# Fitting a nanobody to a bacterial carrier domain

How does a binder cover exposed greasy side chains while satisfying the acids and backbone groups beside them? That is the problem posed by this site on a bacterial carrier domain-containing protein. All structures and outcomes here come from computation, with no affinity measured.

Target: MNTTAEALRSFVVENFLFGADTPFTDQDSLLEQGIIDSTGVLELITFLESRYQIAIADEELVPENLDSIANLTRFVTAKCGTGNRPAAQPVTAT

Starting nanobody: QVQLQESGGGLVQAGDSLRLSCAASGRTSNIYQMGWFRQAPGKEREFVAGITWNTGFTHYADFVKGRFTISRDNVKNTVYLQMNSLKPEDTAVYYCAARLVEYTGGVLHRTMYWGQGTQVTVSS

In silico complex, binder last:
């Protein structure tokens, strides 16, 4: 059984690091290090909304929510814990 | 619709250096990452080094850390692997890889392309 952090780590490794067992910590910046770029953020949002059945508003697309595995885990956990609506709004609507 | 052409392989002595090149052609605008893998006879293909195309972020397999360096030239759509302090254990076919990401009709598509490979042989 994977925790949220483990699932996010696997997604980042598989989609942005060629599946390589390359050390990085959950606190490492994904954006400042350049592991992901703006296309990678879009991939990440698509994954999060689909996997966790959440809706992410444009105002929530900030480094405090998205810039590390730790930030992502906290953000996703909070969105799921608030009884957030199913992802009924397509990404292109925002 | 991307083609990858490796060059720079050859036969060298232990301790020597080589520089591999991989030129990408075709529809290169959607390249997200490029990297190098290798395959020795009787072994599975293994990751060597990767670079995130737009940011220049690099990462390496543990066995090559400190000896190999990946770099890119965005103008030439070319990725390089500088291999220093070569060992007989580095003998393999080295493959260039590119991961492309594009949106078509609101759907995200990921595709991996491979070159034909270039032989590196390190004699003791």
């Amino acid at each position: 059984m994977n925790t949220t952090a483990e699932a996010l780590r696997s997604f980042v490794v598989e989609n942005f690091l060629f599946g390589a067992d390359t050390p990085f910590t959950d606190q490492d910046s994904l954006l400042e290090q350049g592991i992901i770029d703006s296309t990678g953020v879009l991939e990440l949002i698509t994954f999060l909304e689909s996997r966790y059945q959440i809706a992410i508003a444009d105002e929530e697309l900030v480094p405090e929510n998205l810039d590390s595995i730790a930030n992502l885990t906290r953000f996703v956990t909070a969105k799921c814990g608030t009884g957030n609506r199913p992802a009924a709004q397509p990404v292109t609507a925002t | 619709q991307v083609q990858l052409q490796e060059s720079g392989g050859g036969l060298v002595q232990a301790g020597d250096s080589l520089r591999l090149s991989c030129a990408a052609s075709g529809r290169t605008s959607n390249i997200y990452q490029m990297g190098w893998f290798r395959q020795a006879p009787g072994k599975e293909r293994e990751f060597v080094a990767g670079i995130t195309w737009n940011t220049g972020f690099t990462h390496y397999a543990d066995f090559v850390k400190g000896r190999f360096t990946i770099s890119r030239d965005n103008v030439k759509n070319t990725v390089y692997l500088q291999m220093n302090s070569l060992k007989p254990e580095d003998t393999a076919v080295y493959y260039c890889a590119a991961r492309l990401v594009e949106y078509t009709g609101g759907v995200l598509h990921r595709t991996m392309y491979w070159g034909q490979g270039t032989q590196v042989t390190v004699s003791s």

Numbering runs sequentially along each chain, without an antibody scheme. Changes always belong to the binder, and each variant builds on the baseline, the best design so far.

## 1. Positions 57 and 103

How does p.Phe57Leu with p.Tyr103Trp compare with the starting design? Its predicted binding falls far short. Phe57 in CDR2 lies against target Leu17, Gln33, Gly34 and Ile35, while Tyr103 in CDR3 touches target Leu42. The variant has no reliable pose, so we cannot separate losing one ring from enlarging another.

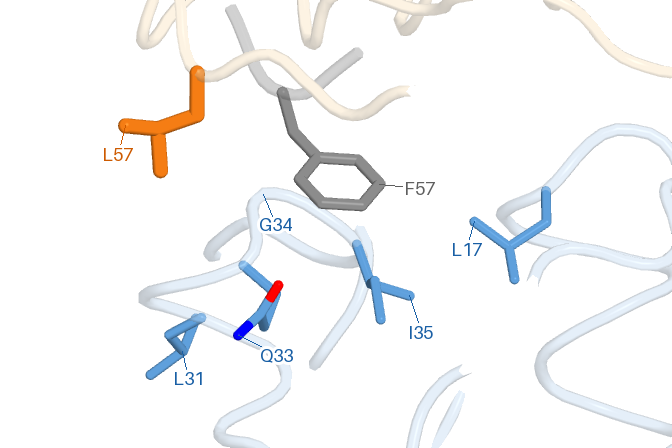
Here is p.Phe57Leu near target Leu17 and Ile35, with the old side chain gray, the new orange and the target blue. These views use one predicted model apiece and draw its polar contacts as dashes; the text counts only contacts that most of the models share.

## 2. Positions 32, 57 and 103

Is p.Tyr32Arg with p.Phe57Ile and p.Tyr103Gln an upgrade? No, a large predicted downgrade. Three aromatic rings go, including CDR1's Tyr32, which covers target Phe16, Asp37, Thr39 and Gly40. No convincing complex emerges.

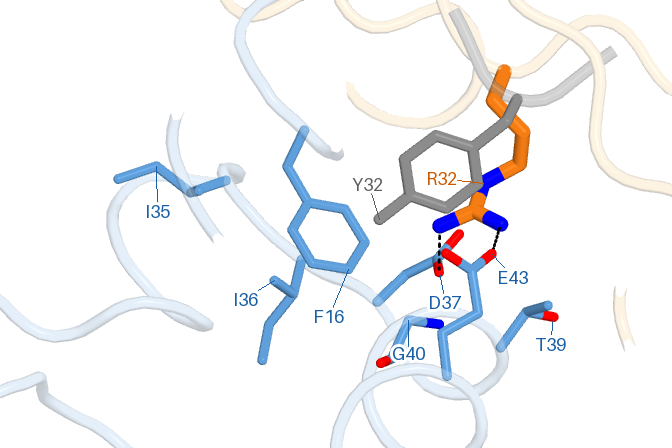
The p.Tyr32Arg change near target Phe16 and Asp37.

## 3. Positions 52 and 108

Does p.Thr52Ile with p.Leu108Phe compromise binding? It doesn't; it strengthens it in the prediction. In CDR2, Thr52 only grazes the target, whereas Ile52 rests against target Phe16. In CDR3, Leu108 reaches target Glu43 alone, while Phe108 also spans Leu42 and Thr46. Both plausibly bury more nonpolar surface, although Arg99 loses its hydrogen bond to the backbone of target Asn15. This becomes the baseline.

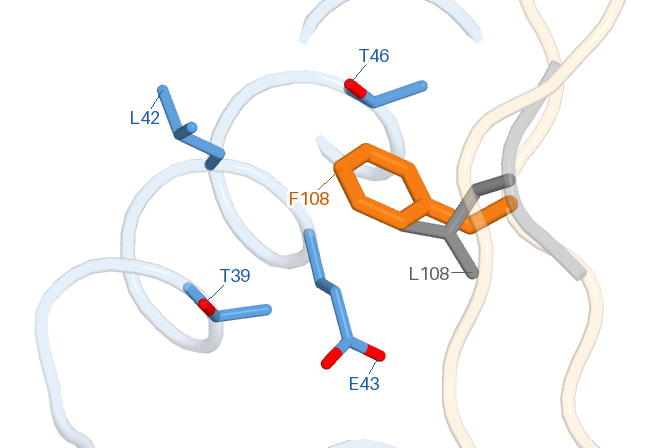
The p.Leu108Phe change near target Leu42, Glu43 and Thr46.

## 4. Positions 34, 52 and 110

Where does p.Met34Ile with p.Ile52Phe and p.Arg110Lys stand? Far below the baseline in predicted affinity, without a dependable pose. Met34 hardly meets the target, but a ring at 52 might crowd target Phe16, and lysine might not reproduce Arg110's bonds to target Asn15 and Glu43.

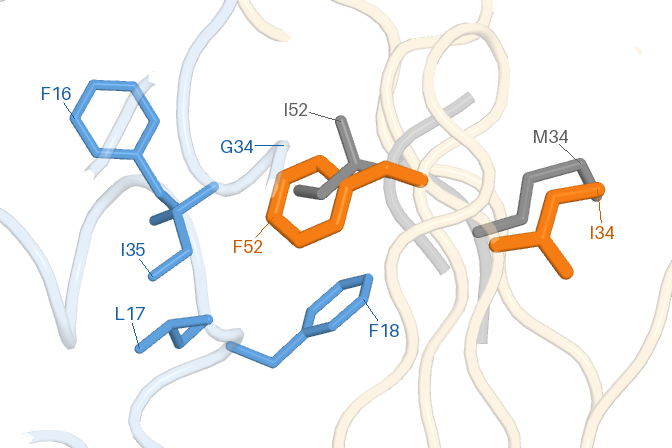
The p.Ile52Phe and p.Met34Ile changes near target Phe16 and Phe18.

## 5. Positions 57 and 104

Is p.Phe57Tyr with p.Thr104Ile an upgrade? No, more of a predicted sidegrade. Tyrosine keeps phenylalanine's partners, suggesting room for a hydroxyl, and neither residue at 104 steadily touches the target. The baseline stays.

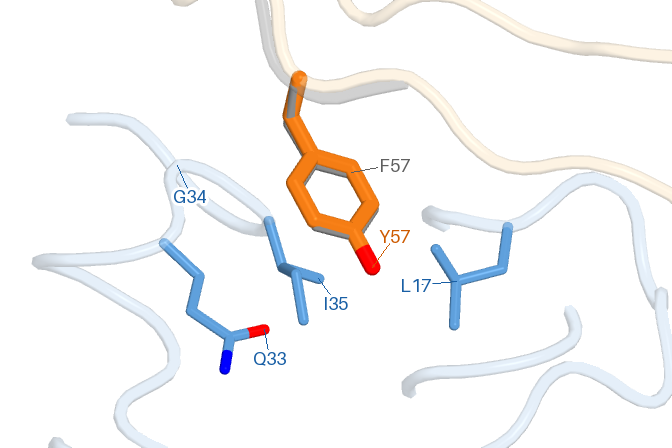
The p.Phe57Tyr change near target Leu17 and Ile35.

## 6. Positions 52 and 57

Does p.Ile52Val with p.Phe57Trp compromise binding? Yes, severely, by prediction. The shorter valine merely brushes target Phe16, while tryptophan's extra bulk finds no new partner. Lost packing at 52 may contribute, but neither change is isolated.

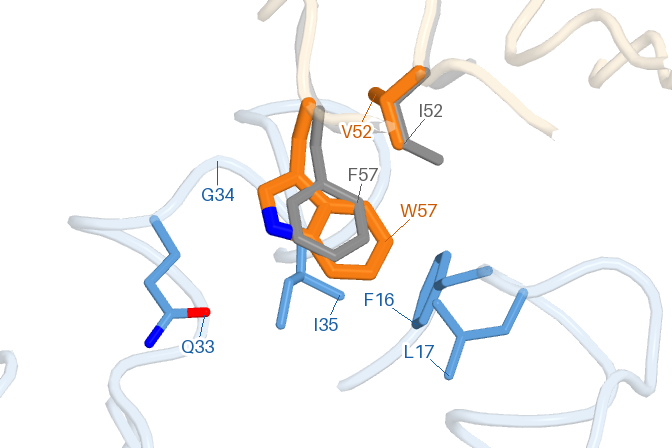
The p.Phe57Trp and p.Ile52Val changes near target Phe16 and Leu17.

## 7. Positions 32, 33 and 54

How does p.Tyr32Glu with p.Gln33Phe and p.Asn54Tyr compare? Its expected affinity falls far short, and its placement is uncertain. In the baseline, Tyr32 hydrogen-bonds to the target backbone at Ile35 and Asp37, Gln33 to that at Phe16, and Asn54 to target Asp37. All these donors are replaced, and glutamate may repel the nearby acid.

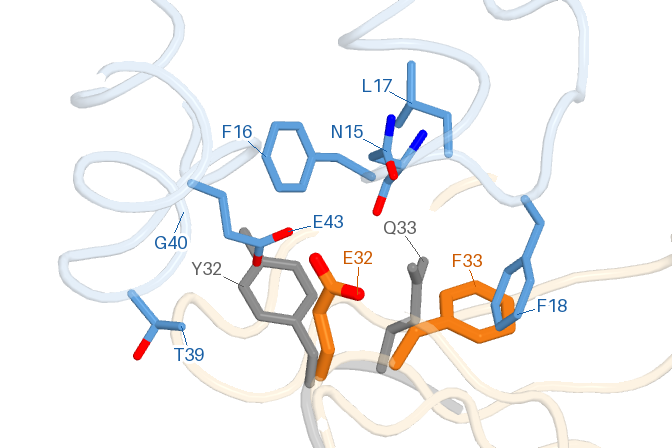
The p.Tyr32Glu and p.Gln33Phe changes, laid onto the earlier pose, near target Phe16 and Phe18.

## 8. Positions 54 and 99

Is p.Asn54His with p.Arg99Lys an upgrade? No, a predicted downgrade. Histidine loses the hydrogen bond to target Asp37. In CDR3, Lys99 trades arginine's contact with target Phe18 for a bond to the Glu14 backbone, apparently too little compensation.

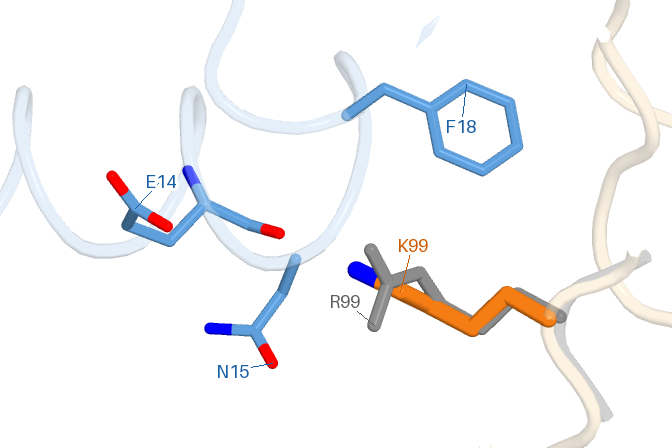
The p.Arg99Lys change near target Glu14 and Phe18.

## 9. Positions 32 and 54

Does p.Tyr32Phe with p.Asn54Gly compromise binding? Yes, modelled binding weakens. Without the hydroxyl, Phe32 loses its bonds to the target backbone and touches only target Phe16. Glycine has no side chain to offer target Asp37, so both changes strip polar contacts from the same loop.

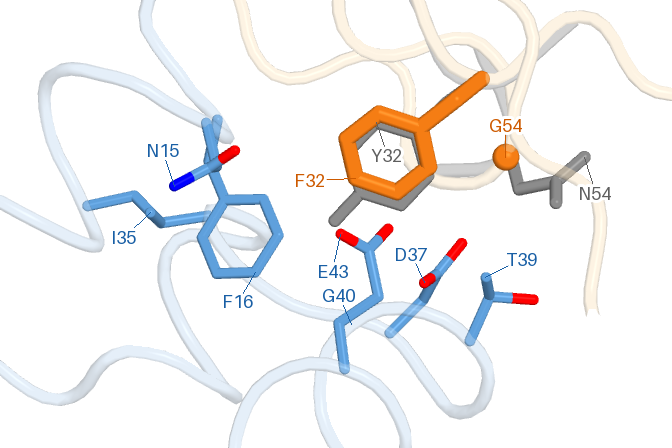
The p.Tyr32Phe and p.Asn54Gly changes near target Phe16 and Asp37.

## 10. Positions 33 and 34

How does p.Gln33Trp with p.Met34Ile fare? Far worse than the baseline in the prediction, with no trustworthy pose. Gln33 sits against target Phe16 and Phe18, where tryptophan may be too bulky, though Ile34 could also disturb the binder's own packing.

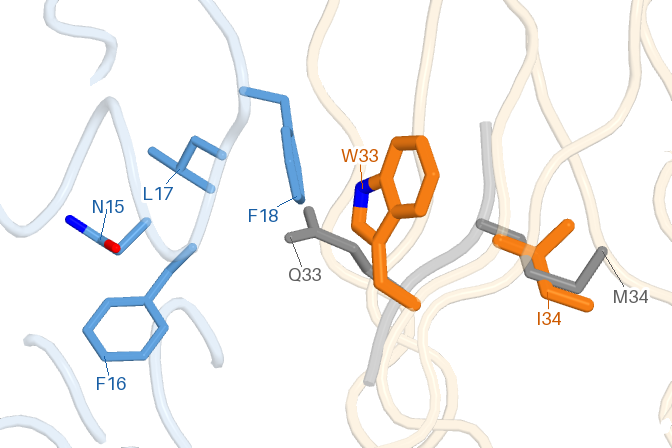
The p.Gln33Trp and p.Met34Ile changes near target Phe16 and Phe18.

## 11. Positions 52 and 99

Is p.Ile52Val with p.Arg99Lys an upgrade? No, a computed downgrade. Valine touches target Ile35 instead of Phe16, and lysine again leaves target Phe18 for the Glu14 backbone. Both exposed aromatic rings lose a partner.

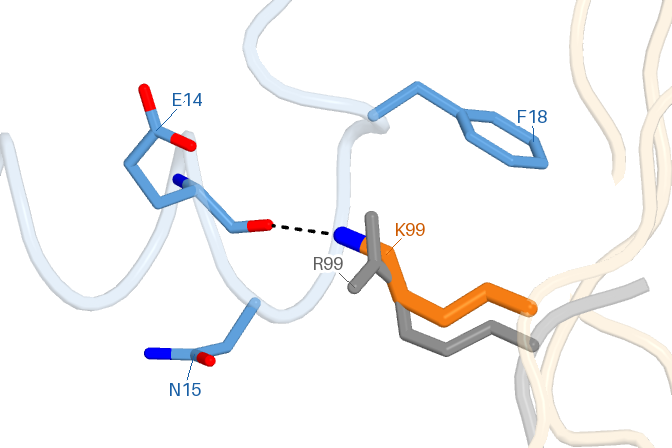
The p.Arg99Lys change near target Glu14 and Phe18.

## 12. Positions 57 and 99

Does p.Phe57Trp with p.Arg99Lys compromise binding? Yes, predicted binding suffers. Yet Trp57 keeps the old partners, and Lys99 now retains target Phe18 while bonding to the Glu14 backbone. Apart from Tyr32 losing its bond to target Ile35, the contacts explain little.

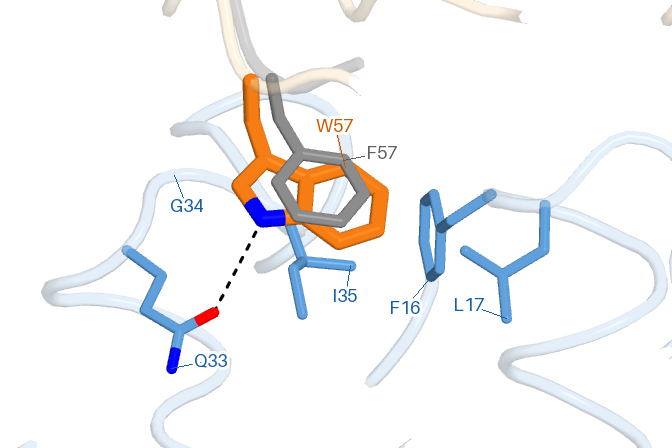
The p.Phe57Trp change near target Leu17 and Ile35.

## 13. Positions 32, 55 and 59

Where does p.Tyr32Ile with p.Thr55Ser and p.His59Arg stand? Far below the baseline in expected affinity, with no settled pose. Beyond removing Tyr32's ring and hydroxyl, it alters CDR2's Thr55 and His59, which hydrogen-bond to the target backbone at Gly34 and Leu17, respectively. Any of these could matter.

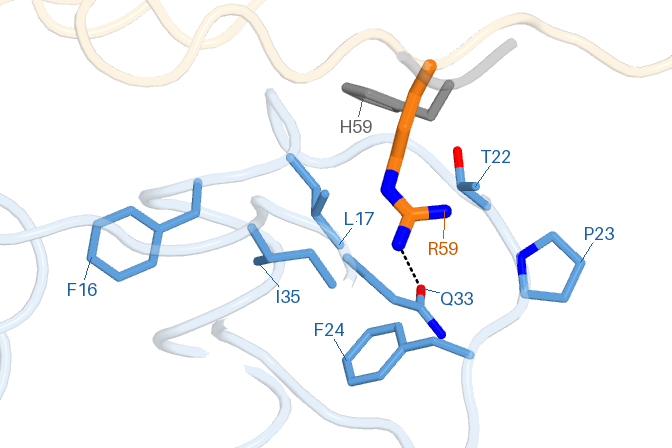
The p.His59Arg change near target Leu17 and Thr22.

## 14. Positions 57 and 99

Is p.Phe57Pro with p.Arg99Leu an upgrade? No, a steep predicted downgrade. Leucine keeps target Phe18, but proline loses the greasy target residues Leu17 and Ile35. Asn54's bond to target Asp37 also disappears, perhaps because proline constrains CDR2.

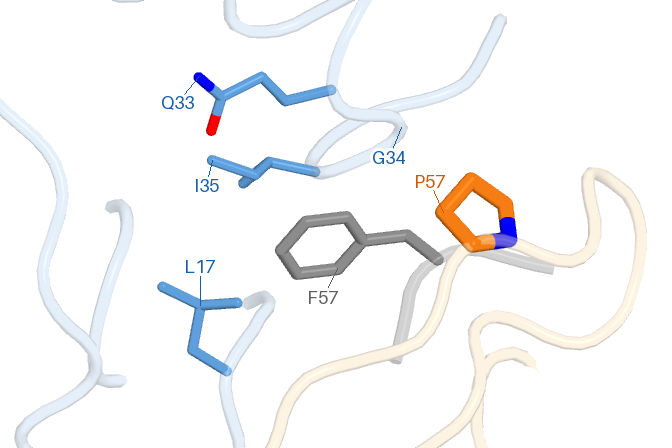
The p.Phe57Pro change near target Leu17 and Ile35.

## 15. Positions 33, 100 and 110

Does p.Gln33Ala with p.Leu100Thr and p.Arg110Pro compromise binding? It doesn't; predicted binding strengthens. Alanine gives up target Phe16 but keeps Phe18, position 100 still makes no lasting contact, and proline surrenders Arg110's bonds to target Asn15 and Glu43.

What compensates? Arg99 now hydrogen-bonds to target Asn15, including its backbone, and forms a salt bridge with Glu43. The smaller neighbours may let it take over, though no single change can claim the credit. This becomes the baseline.

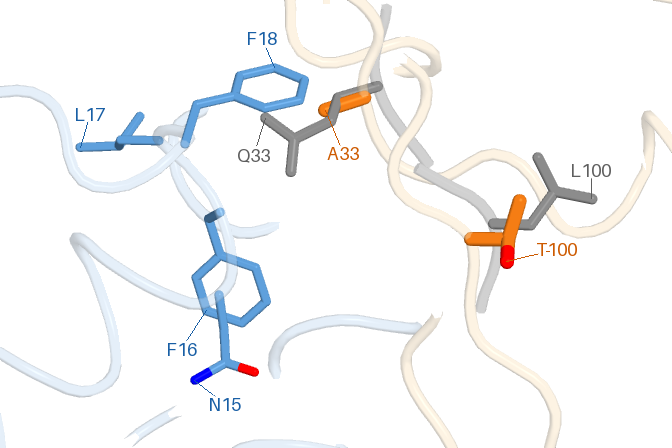
The p.Gln33Ala and p.Leu100Thr changes near target Asn15, Phe16 and Phe18.

## 16. Positions 32 and 106

How does p.Tyr32Phe with p.Gly106Ser compare? Its predicted affinity falls far short. Phe32 still touches target Phe16 and Asp37, but loses Thr39, Gly40 and the backbone bonds. Position 106 has no stable contact either way, so the missing hydroxyl is the likelier cause, although serine could alter CDR3's shape.

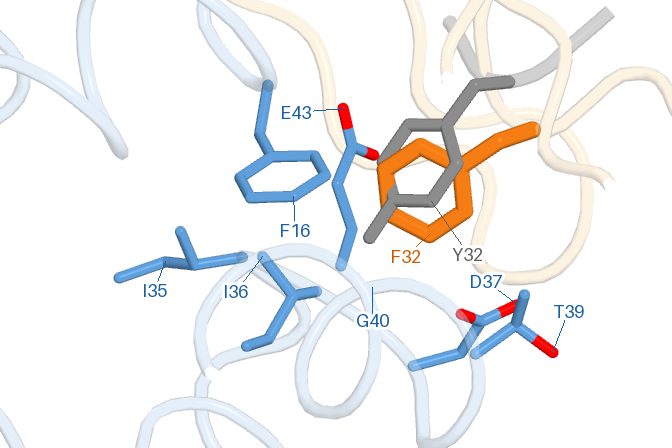
The p.Tyr32Phe change near target Ile35, Asp37 and Thr39.

## 17. Positions 52 and 108

Is p.Ile52Leu with p.Phe108Gly an upgrade? No, a large modelled downgrade. Leucine, branched differently, touches target Ile35 instead of Phe16. Glycine uncovers target Leu42 and Glu43 and scarcely reaches Thr46. Tyr32 also loses target Asp37.

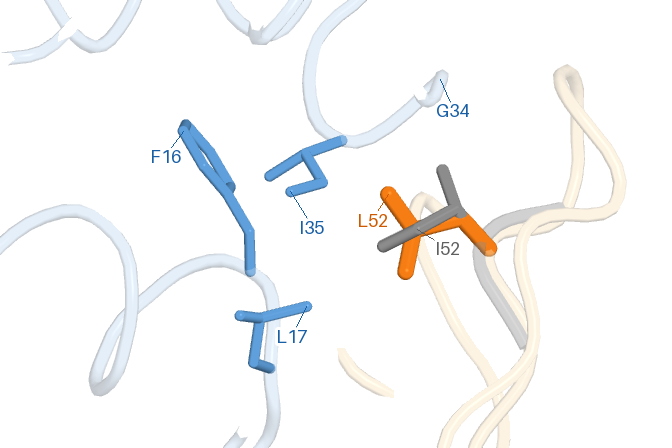
The p.Ile52Leu change near target Phe16 and Ile35.

## 18. Positions 52, 54 and 97

Does p.Ile52Leu with p.Asn54Lys and p.Ala97Ser compromise binding? Yes, badly, in the prediction. Lys54 replaces a hydrogen bond to target Asp37 with a salt bridge, but the binder sits differently: Leu52 moves from target Phe16 to Glu43 and Thr46, and position 97 loses its faint touch on target Phe18. An attractive charge pair does not guarantee a better overall fit.

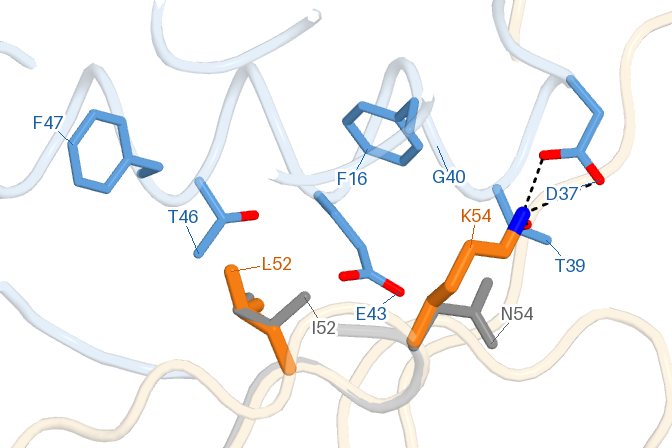
The p.Asn54Lys and p.Ile52Leu changes near target Asp37 and Glu43, with the old binder laid onto the new pose.

## What does this target want?

The best design is variant 15, carrying p.Gln33Ala, p.Thr52Ile, p.Leu100Thr, p.Leu108Phe and p.Arg110Pro. Its interface is confidently modelled, and its predicted binding far exceeds the start's.

Final nanobody: QVQLQESGGGLVQAGDSLRLSCAASGRTSNIYAMGWFRQAPGKEREFVAGIIWNTGFTHYADFVKGRFTISRDNVKNTVYLQMNSLKPEDTAVYYCAARTVEYTGGVFHPTMYWGQGTQVTVSS

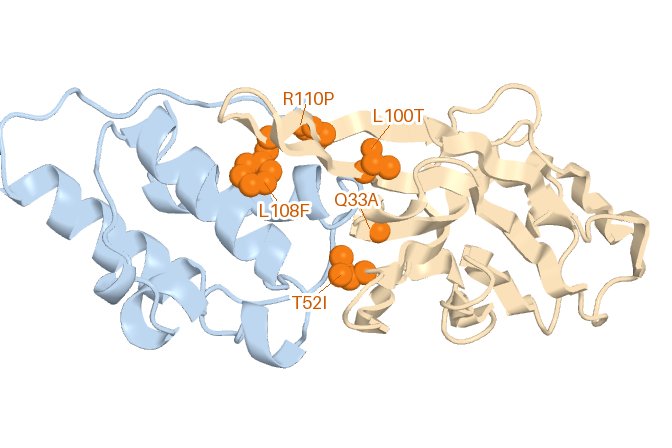
The final complex, target pale blue and binder pale orange, with side chains that differ from the start as orange spheres.

The predictions favor closely fitted nonpolar side chains: Ile52 on target Phe16, phenylalanine or tyrosine at 57 over target Leu17 and Ile35, and Phe108 across target Leu42, Glu43 and Thr46. Binder Ala33, Phe37, Phe47 and Met112 gather around target Phe18.

They also favor well-placed hydrogen-bond donors: Tyr32 and Thr55 for the target's loop backbone, Asn54 for target Asp37, and Arg99 for target Asn15 and Glu43.

Because changes come in groups, the warnings are inferences: avoid losing Tyr32's hydroxyl, bulky rings at 33 or 52, valine or leucine at 52, shrinking 57 or 108, tryptophan at 57, and replacing Asn54 or Arg99.